The starting design was a helical minibinder of 67 residues, modelled with its first and third helices lying against the helices of its target, an MIT domain-containing protein from Myroides. All structures and binding effects described here were computed predictions, and none was an experimental measurement.

Target sequence: MSIECIMHIEKSCQLKQELANEQLQKGNNDLAINYYIEAISRLEVLCASYKAYLKTGPKLYLQYIDISIKLVTLYRKEQETDKYKKLVSKLNSYIDNVKELINKDHEMSITLANFKLKLNNI

Starting binder sequence: MSKLEKQVITAALEGFLIFADTMDPDAAAELASLTKMLKDPKISDEDFQKHRSRAIQILQDHVESNN

Structure prediction before any mutation:
């Protein structure tokens, strides 16, 4: 995957997040959910790309967790209980994997711990 | 590539299967199969990169289809 392709995916991800936030402010939670899923799909491609990792570093994984937590909140609000449970379970496992990867970076470790606390209070 | 890096990449790819109902069913099934192969602790580096590259292509095709 080229650097130009990575940059296009990064820009698309940011656009989808902005669209999701706009729909959330309008009270259109179903549309916001769809846009957050689209942002997450772009982050999945980036998180799996070695070149994207070299460009951005492990902060990419923190961005993925951050957006996914917003989706957990929406699934809870919309009473999508099965999707909520599945996403919470996957995020806890993902956070544990990322914690091992970044354990030498104090600032990122604090950020990750705060995400886990936030996830547990949803 | 380190074991830990492989685990994080595999977890990211597997995590998208939560949203498999938004995907083409055949693509979702292939992604599920690929993530199982990526989790094999005996996988060669060559096979890991091959399966990872295919999984990324499936996700890119999905992303492009909903632009």
């Amino acid at each position: 995957m080229s650097i130009e392709c990575i940059m296009h995916i990064e820009k698309s991800c940011q656009l989808k997040q902005e669209l999701a936030n706009e729909q959330l402010q309008k009270g259109n939670n179903d549309l916001a959910i769809n846009y957050y899923i689209e942002a997450i799909s772009r982050l999945e491609v980036l998180c799996a790309s070695y070149k994207a990792y070299l460009k951005t570093g492990p902060k990419l994984y923190l961005q993925y967790i951050d957006i996914s937590i917003k989706l957990v909140t929406l699934y809870r609000k919309e009473q999508e209980t099965d999707k909520y449970k599945k996403l919470v379970s996957k995020l806890n496992s993902y956070i544990d994997n990322v914690k091992e990867l970044i354990n030498k970076d104090h600032e990122m470790s604090i950020t990750l711990a705060n995400f886990k606390l936030k996830l547990n209070n949803i | 590539m380190s074991k830990l890096e492989k685990q994080v990449i595999t977890a990211a790819l597997e995590g998208f299967l939560i949203f498999a109902d938004t995907m083409d069913p055949d693509a979702a099934a292939e992604l599920a199969s690929l993530t199982k192969m990526l989790k094999d602790p005996k996988i060669s580096d060559e096979d890991f990169q091959k399966h990872r590259s295919r999984a990324i292509q499936i996700l890119q095709d999905h992303v492009e289809s909903n632009n």

Binder helix 1 ran from Leu4, beside target Glu100 and Leu101, to Phe19, among target Ile37, Leu71 and Tyr75. Its Glu14 and Asp21 formed salt bridges with target Lys90 and Lys83, respectively. Helix 3 followed the target from Ser41 to Tyr50. Each step was made from, and compared with, the best design up to that point, called the parent.

The first step, Ala11→Leu in helix 1, left predicted binding essentially unchanged. Alanine had rested on target Tyr94, whereas leucine also reached Tyr61, Asn97 and Val98. The binder shifted, however, and its Leu4 lost contact with target Glu100 and Leu101. The larger side chain seemed to trade one patch of packing for another, and the parent was retained.

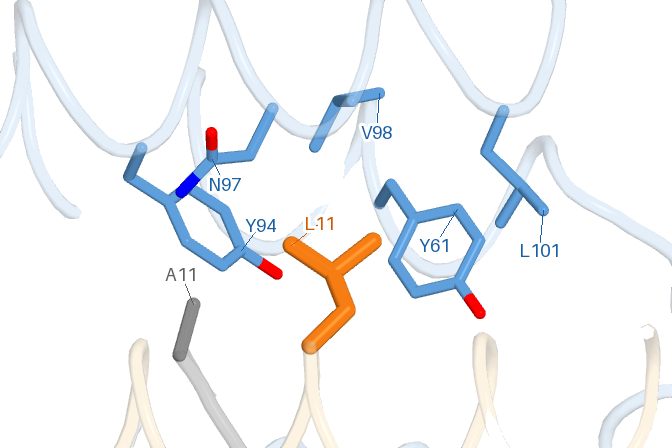
Ala11→Leu, with the old side chain in gray, the new one in orange, and target Tyr61, Tyr94, Asn97, Val98 and Leu101 in blue. Each close-up shows one of several predicted models, with close polar atoms joined by dashes; a bond that most other predictions lack is treated as absent in the text.

With Asp21→Trp + Val63→Glu, predicted binding was much weaker. In the parent, Asp21 had paired with target Lys83, while Val63 in helix 3 lay against target Ser41 and Arg42, its backbone hydrogen-bonded to the arginine. The variant could not be placed reliably on the target. Losing the salt bridge or introducing a charge at a packed position could each have been responsible.

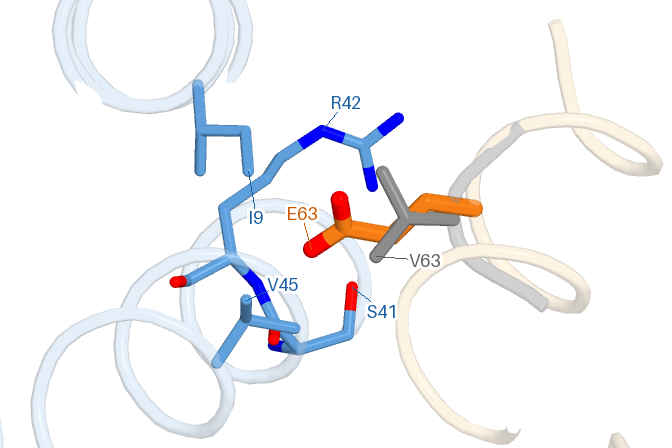
Val63→Glu near target Ser41, Arg42 and Val45, with the variant superimposed on the parent's pose.

Leu59→Phe in helix 3 gave far lower predicted affinity. Leucine had fitted against target Glu44 and Val45, and with phenylalanine no dependable binding arrangement emerged. The rigid aromatic ring may have been too bulky for this space between helices.

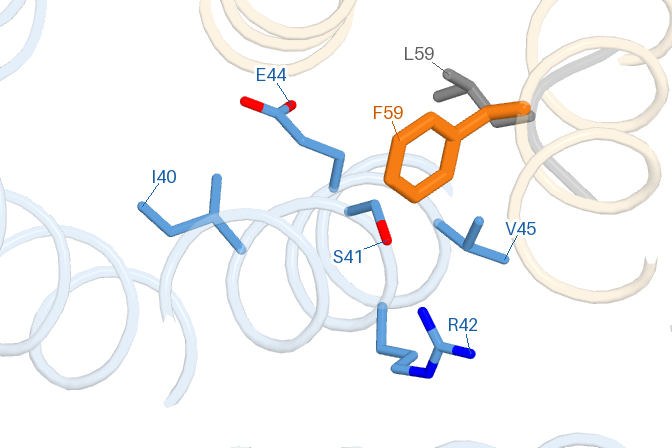
Leu59→Phe overlaid on the parent's pose, beside target Ser41, Glu44 and Val45.

The predicted effect of Leu4→Ala + Phe16→Leu, both in helix 1, was negative. Each position kept its target partners: Glu100 and Leu101 for residue 4, Ser41 and Glu44 for residue 16. Elsewhere, binder Ala12, Arg52 and Leu59 lost their packing against target Tyr94, Tyr50 and Glu44, respectively. This suggested a looser fit, which could not be assigned to either substitution alone.

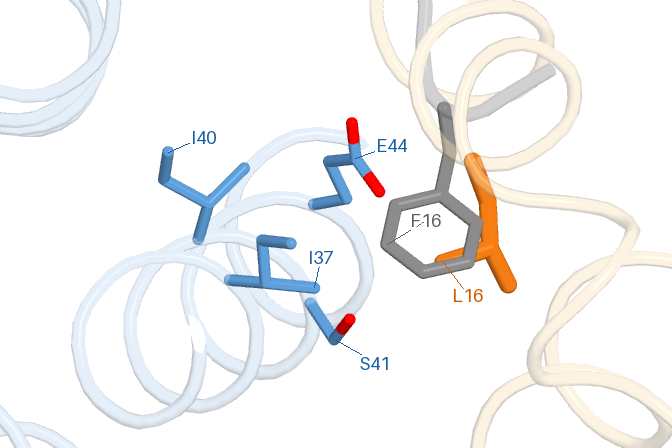
Phe16→Leu with target Ile37, Ile40, Ser41 and Glu44.

Leu13→Arg was expected to make a weaker binder. This helix 1 leucine had covered target Ala48, and the arginine variant had no well-defined position on the target. An alanine methyl group offers nothing to compensate for desolvating a charge, which probably made leucine the more suitable neighbour.

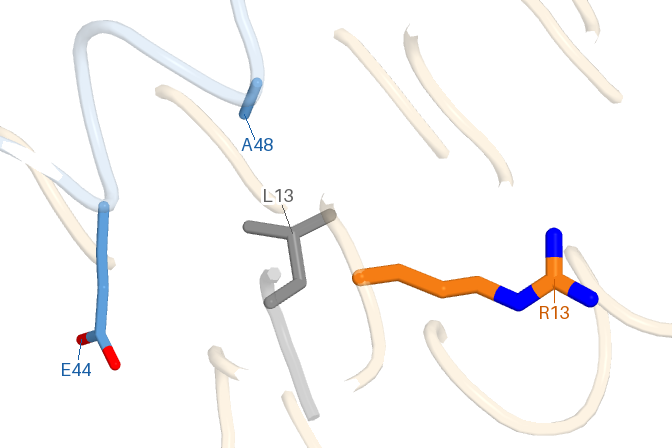
Leu13→Arg beside target Glu44 and Ala48.

After Glu14→Asp, predicted binding was about the same. Aspartate, shorter by a methylene group, lost the salt bridge to target Lys90 and found no lasting replacement, while binder Phe19 parted from target Tyr75. The ion pair apparently contributed little, as is common where water competes for the charges. The starting design remained the parent.

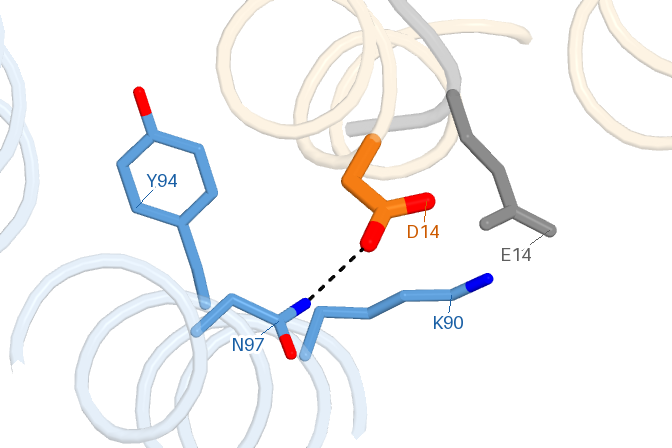
Glu14→Asp with target Lys90, Tyr94 and Asn97.

Phe16→Ala greatly improved predicted binding. Phenylalanine had pressed against target Ser41 and Glu44, with a backbone hydrogen bond to the latter, and alanine kept only the packing on Glu44. Binder Ala12 exchanged target Tyr94 for Cys47, and Phe19 gained target Leu87, although Val8 and Ile9 lost target Asn97 and Ala48, respectively. A plausible reading was that the ring, poorly matched to its polar neighbours, had kept helix 1 from settling. This variant became the parent.

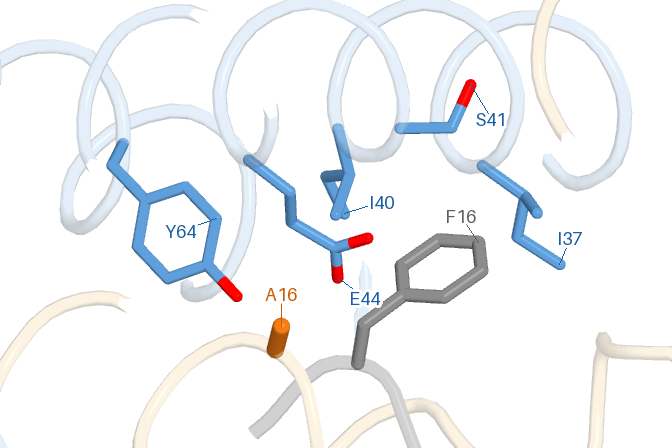
Phe16→Ala among target Ile37, Ile40, Ser41, Glu44 and Tyr64.

At the same position, Ala16→Tyr made predicted binding much weaker. Tyrosine touched target Ile40 and Ser41 as well as Glu44, and binder Val8 gained packing, but the contacts of Ala12 with target Cys47 and Phe19 with target Leu87 disappeared. The reversal supported the inference that an aromatic ring here disturbed the seating of the helix, whatever it touched locally.

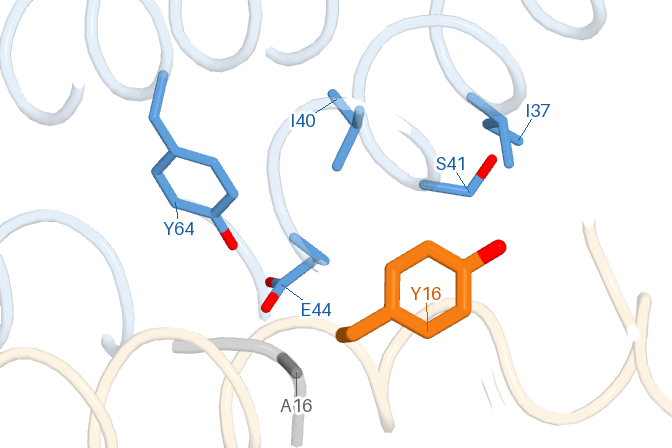
Ala16→Tyr with target Ile37, Ile40, Ser41, Glu44 and Tyr64.

Leu4→Val lowered predicted affinity. In the Ala16 parent, Leu4 only grazed target Tyr50, Tyr53 and Leu101, whereas valine sat against Glu100 and Leu101. Binder Val8 and Leu13 also gained contacts, but Ala12 again lost target Cys47. That rearrangement, or valine's lower helix propensity, may have outweighed the added packing.

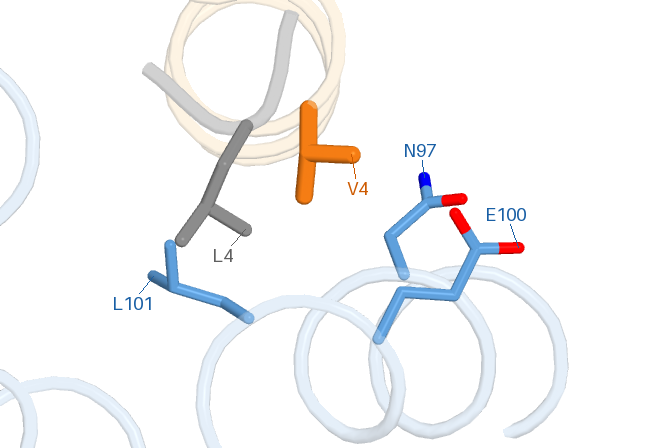
Leu4→Val near target Asn97, Glu100 and Leu101, with the parent superimposed on the variant's pose.

For Arg52→Lys + Leu59→Val in helix 3, the predicted effect was strongly negative. Arginine had made glancing contact with target Ala48 and Tyr50, and lysine held no persistent contact. Valine kept target Val45 but fell short of Glu44, which leucine had reached. Together with the phenylalanine variant, this hinted at a narrow size tolerance at position 59, although the lysine could have shared the cost.

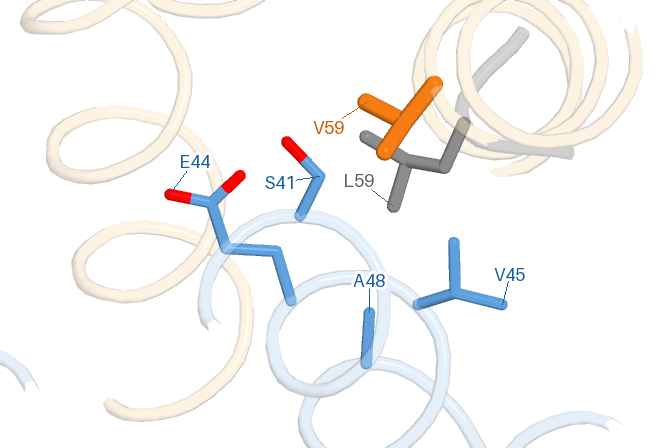
Leu59→Val with target Ser41, Glu44, Val45 and Ala48.

Asn66→Gln, near the end of helix 3, made predicted binding much stronger. Asparagine had scarcely reached target Glu38, while glutamine lay against it and hydrogen-bonded to target Ser41 and Arg42. Binder His62 also gained a hydrogen bond to Ser41, and binder Asn67 to Arg42. The extra methylene group appeared to bring the amide within range of this polar patch, and Gln66 was carried forward with Ala16.

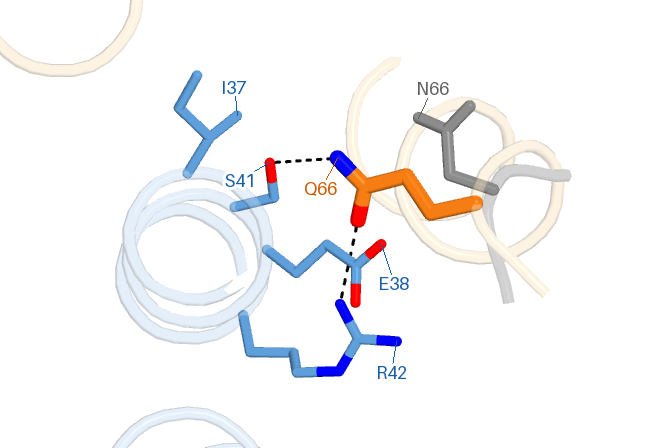
Asn66→Gln beside target Ile37, Glu38, Ser41 and Arg42.

With Gln60→Ile in helix 3, predicted binding was reduced. Isoleucine kept glutamine's contact with target Val45 and added Met1. On helix 1, binder Val8 exchanged target Tyr50 for Tyr61, Ile18 exchanged target Tyr94 for Leu87, and Phe19 lost target Tyr64. The local contacts did not explain the result, which may have reflected these distant changes.

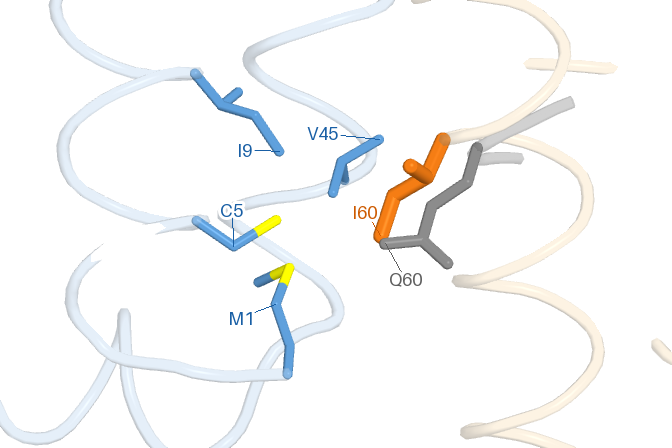
Gln60→Ile with target Met1, Cys5, Ile9 and Val45.

The Phe19→Leu variant was expected to be a far weaker binder. The parent's ring occupied a hydrophobic pocket formed by target Ile40, Tyr64, Leu71 and Leu87, of which leucine reached only Ile40. Binder His62 also lost its hydrogen bond to target Ser41, and new contacts by Arg52 and Leu59 did not compensate. The pocket seemed to need the size and flat surface of the ring.

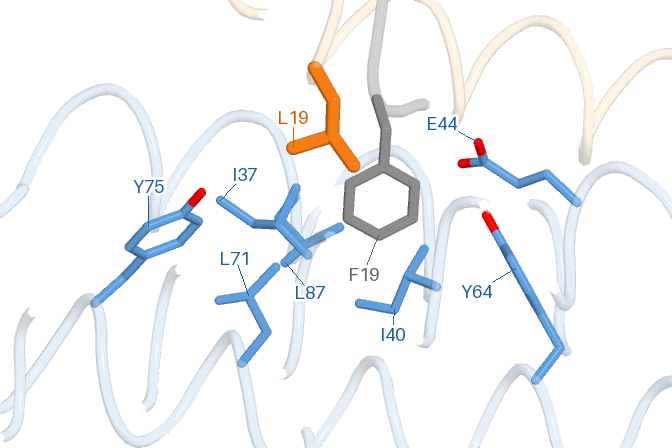
Phe19→Leu among target residues including Ile40, Tyr64, Leu71 and Leu87.

Ala12→Gly + Gln60→Ile gave higher predicted affinity. Alanine had packed against target Cys47 and Ala48, which glycine only brushed, and Ile60 rested on target Val45 as glutamine had. Binder Leu4, Leu13 and Leu59 gained packing on target Tyr50, Ala48 and Val45, respectively. Because Gln60→Ile alone had reduced predicted binding in the same parent, the glycine made the difference, at least alongside Ile60. Removing a methyl group perhaps let the helices approach more closely. Both substitutions entered the parent.

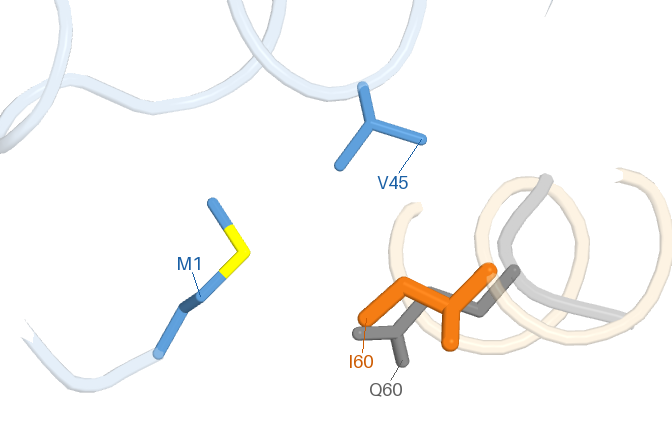
Gln60→Ile beside target Met1 and Val45.

In this background, Ala11→Leu again left predicted binding about level. Alanine lay at the fringe of target Tyr94, Val98 and Leu101, and leucine engaged them fully, along with Tyr61 and Asn97. Binder Gln7, Ile18 and Phe19 gained contacts too. The contacts did not explain why this added packing brought no benefit, and alanine was kept.

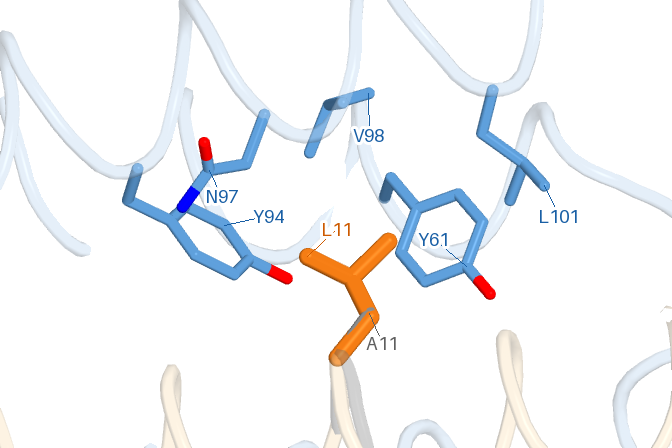
Ala11→Leu with target Tyr61, Tyr94, Asn97, Val98 and Leu101.

Gln7→Tyr in helix 1 had an essentially neutral predicted effect. Glutamine had skimmed target Glu100 and Leu101, whereas tyrosine lay on Leu101 and hydrogen-bonded to the backbone of target Asn97. At the edge of the interface, these interactions may only have repaid the cost of displacing water. The parent was retained.

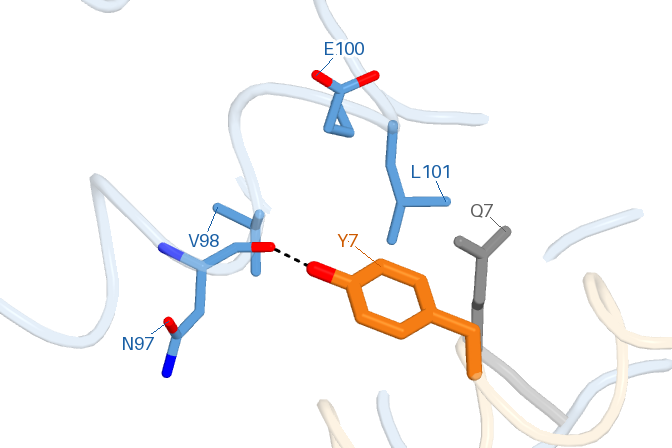
Gln7→Tyr with target Asn97, Val98, Glu100 and Leu101.

The best design overall carried Ala12→Gly + Phe16→Ala + Gln60→Ile + Asn66→Gln. Its interface was modelled with confidence, and its predicted binding was much stronger than that of the starting design.

Final binder sequence: MSKLEKQVITAGLEGALIFADTMDPDAAAELASLTKMLKDPKISDEDFQKHRSRAIQILIDHVESQN

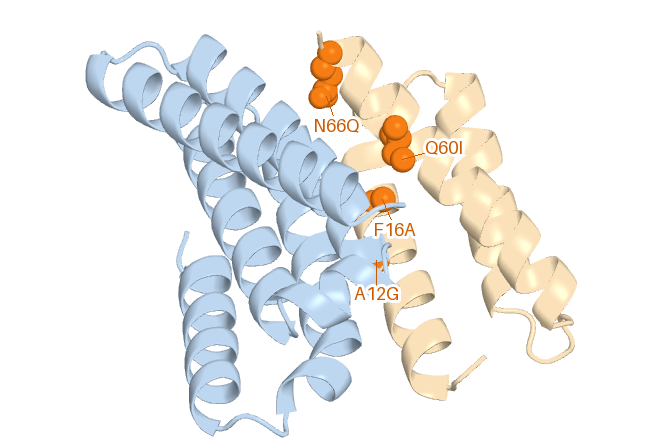
The final complex, with the target in pale blue, the binder in pale orange and the side chains that differ from the start as orange spheres.

Against this target, the predictions favored a helix 1 anchored by aromatic Phe19 in the pocket of target Ile40, Tyr64, Leu71 and Leu87, with nonpolar Leu13 over target Ala48 and Leu4 against target Tyr50. Between these anchors they favored small residues: alanine at 16 and, in combination with Ile60, glycine at 12. On helix 3 they favored leucine at 59 against target Glu44 and Val45, and at 66 a glutamine long enough to hydrogen-bond with target Ser41 and Arg42, supported by binder His62 and Val63.

The predictions disfavored aromatic bulk at binder positions 16 and 59, arginine at 13, valine at 4, leucine in place of the ring at 19, and Ile60 without Gly12. They were largely indifferent to the salt bridge at 14 and to extra packing from positions 7 and 11.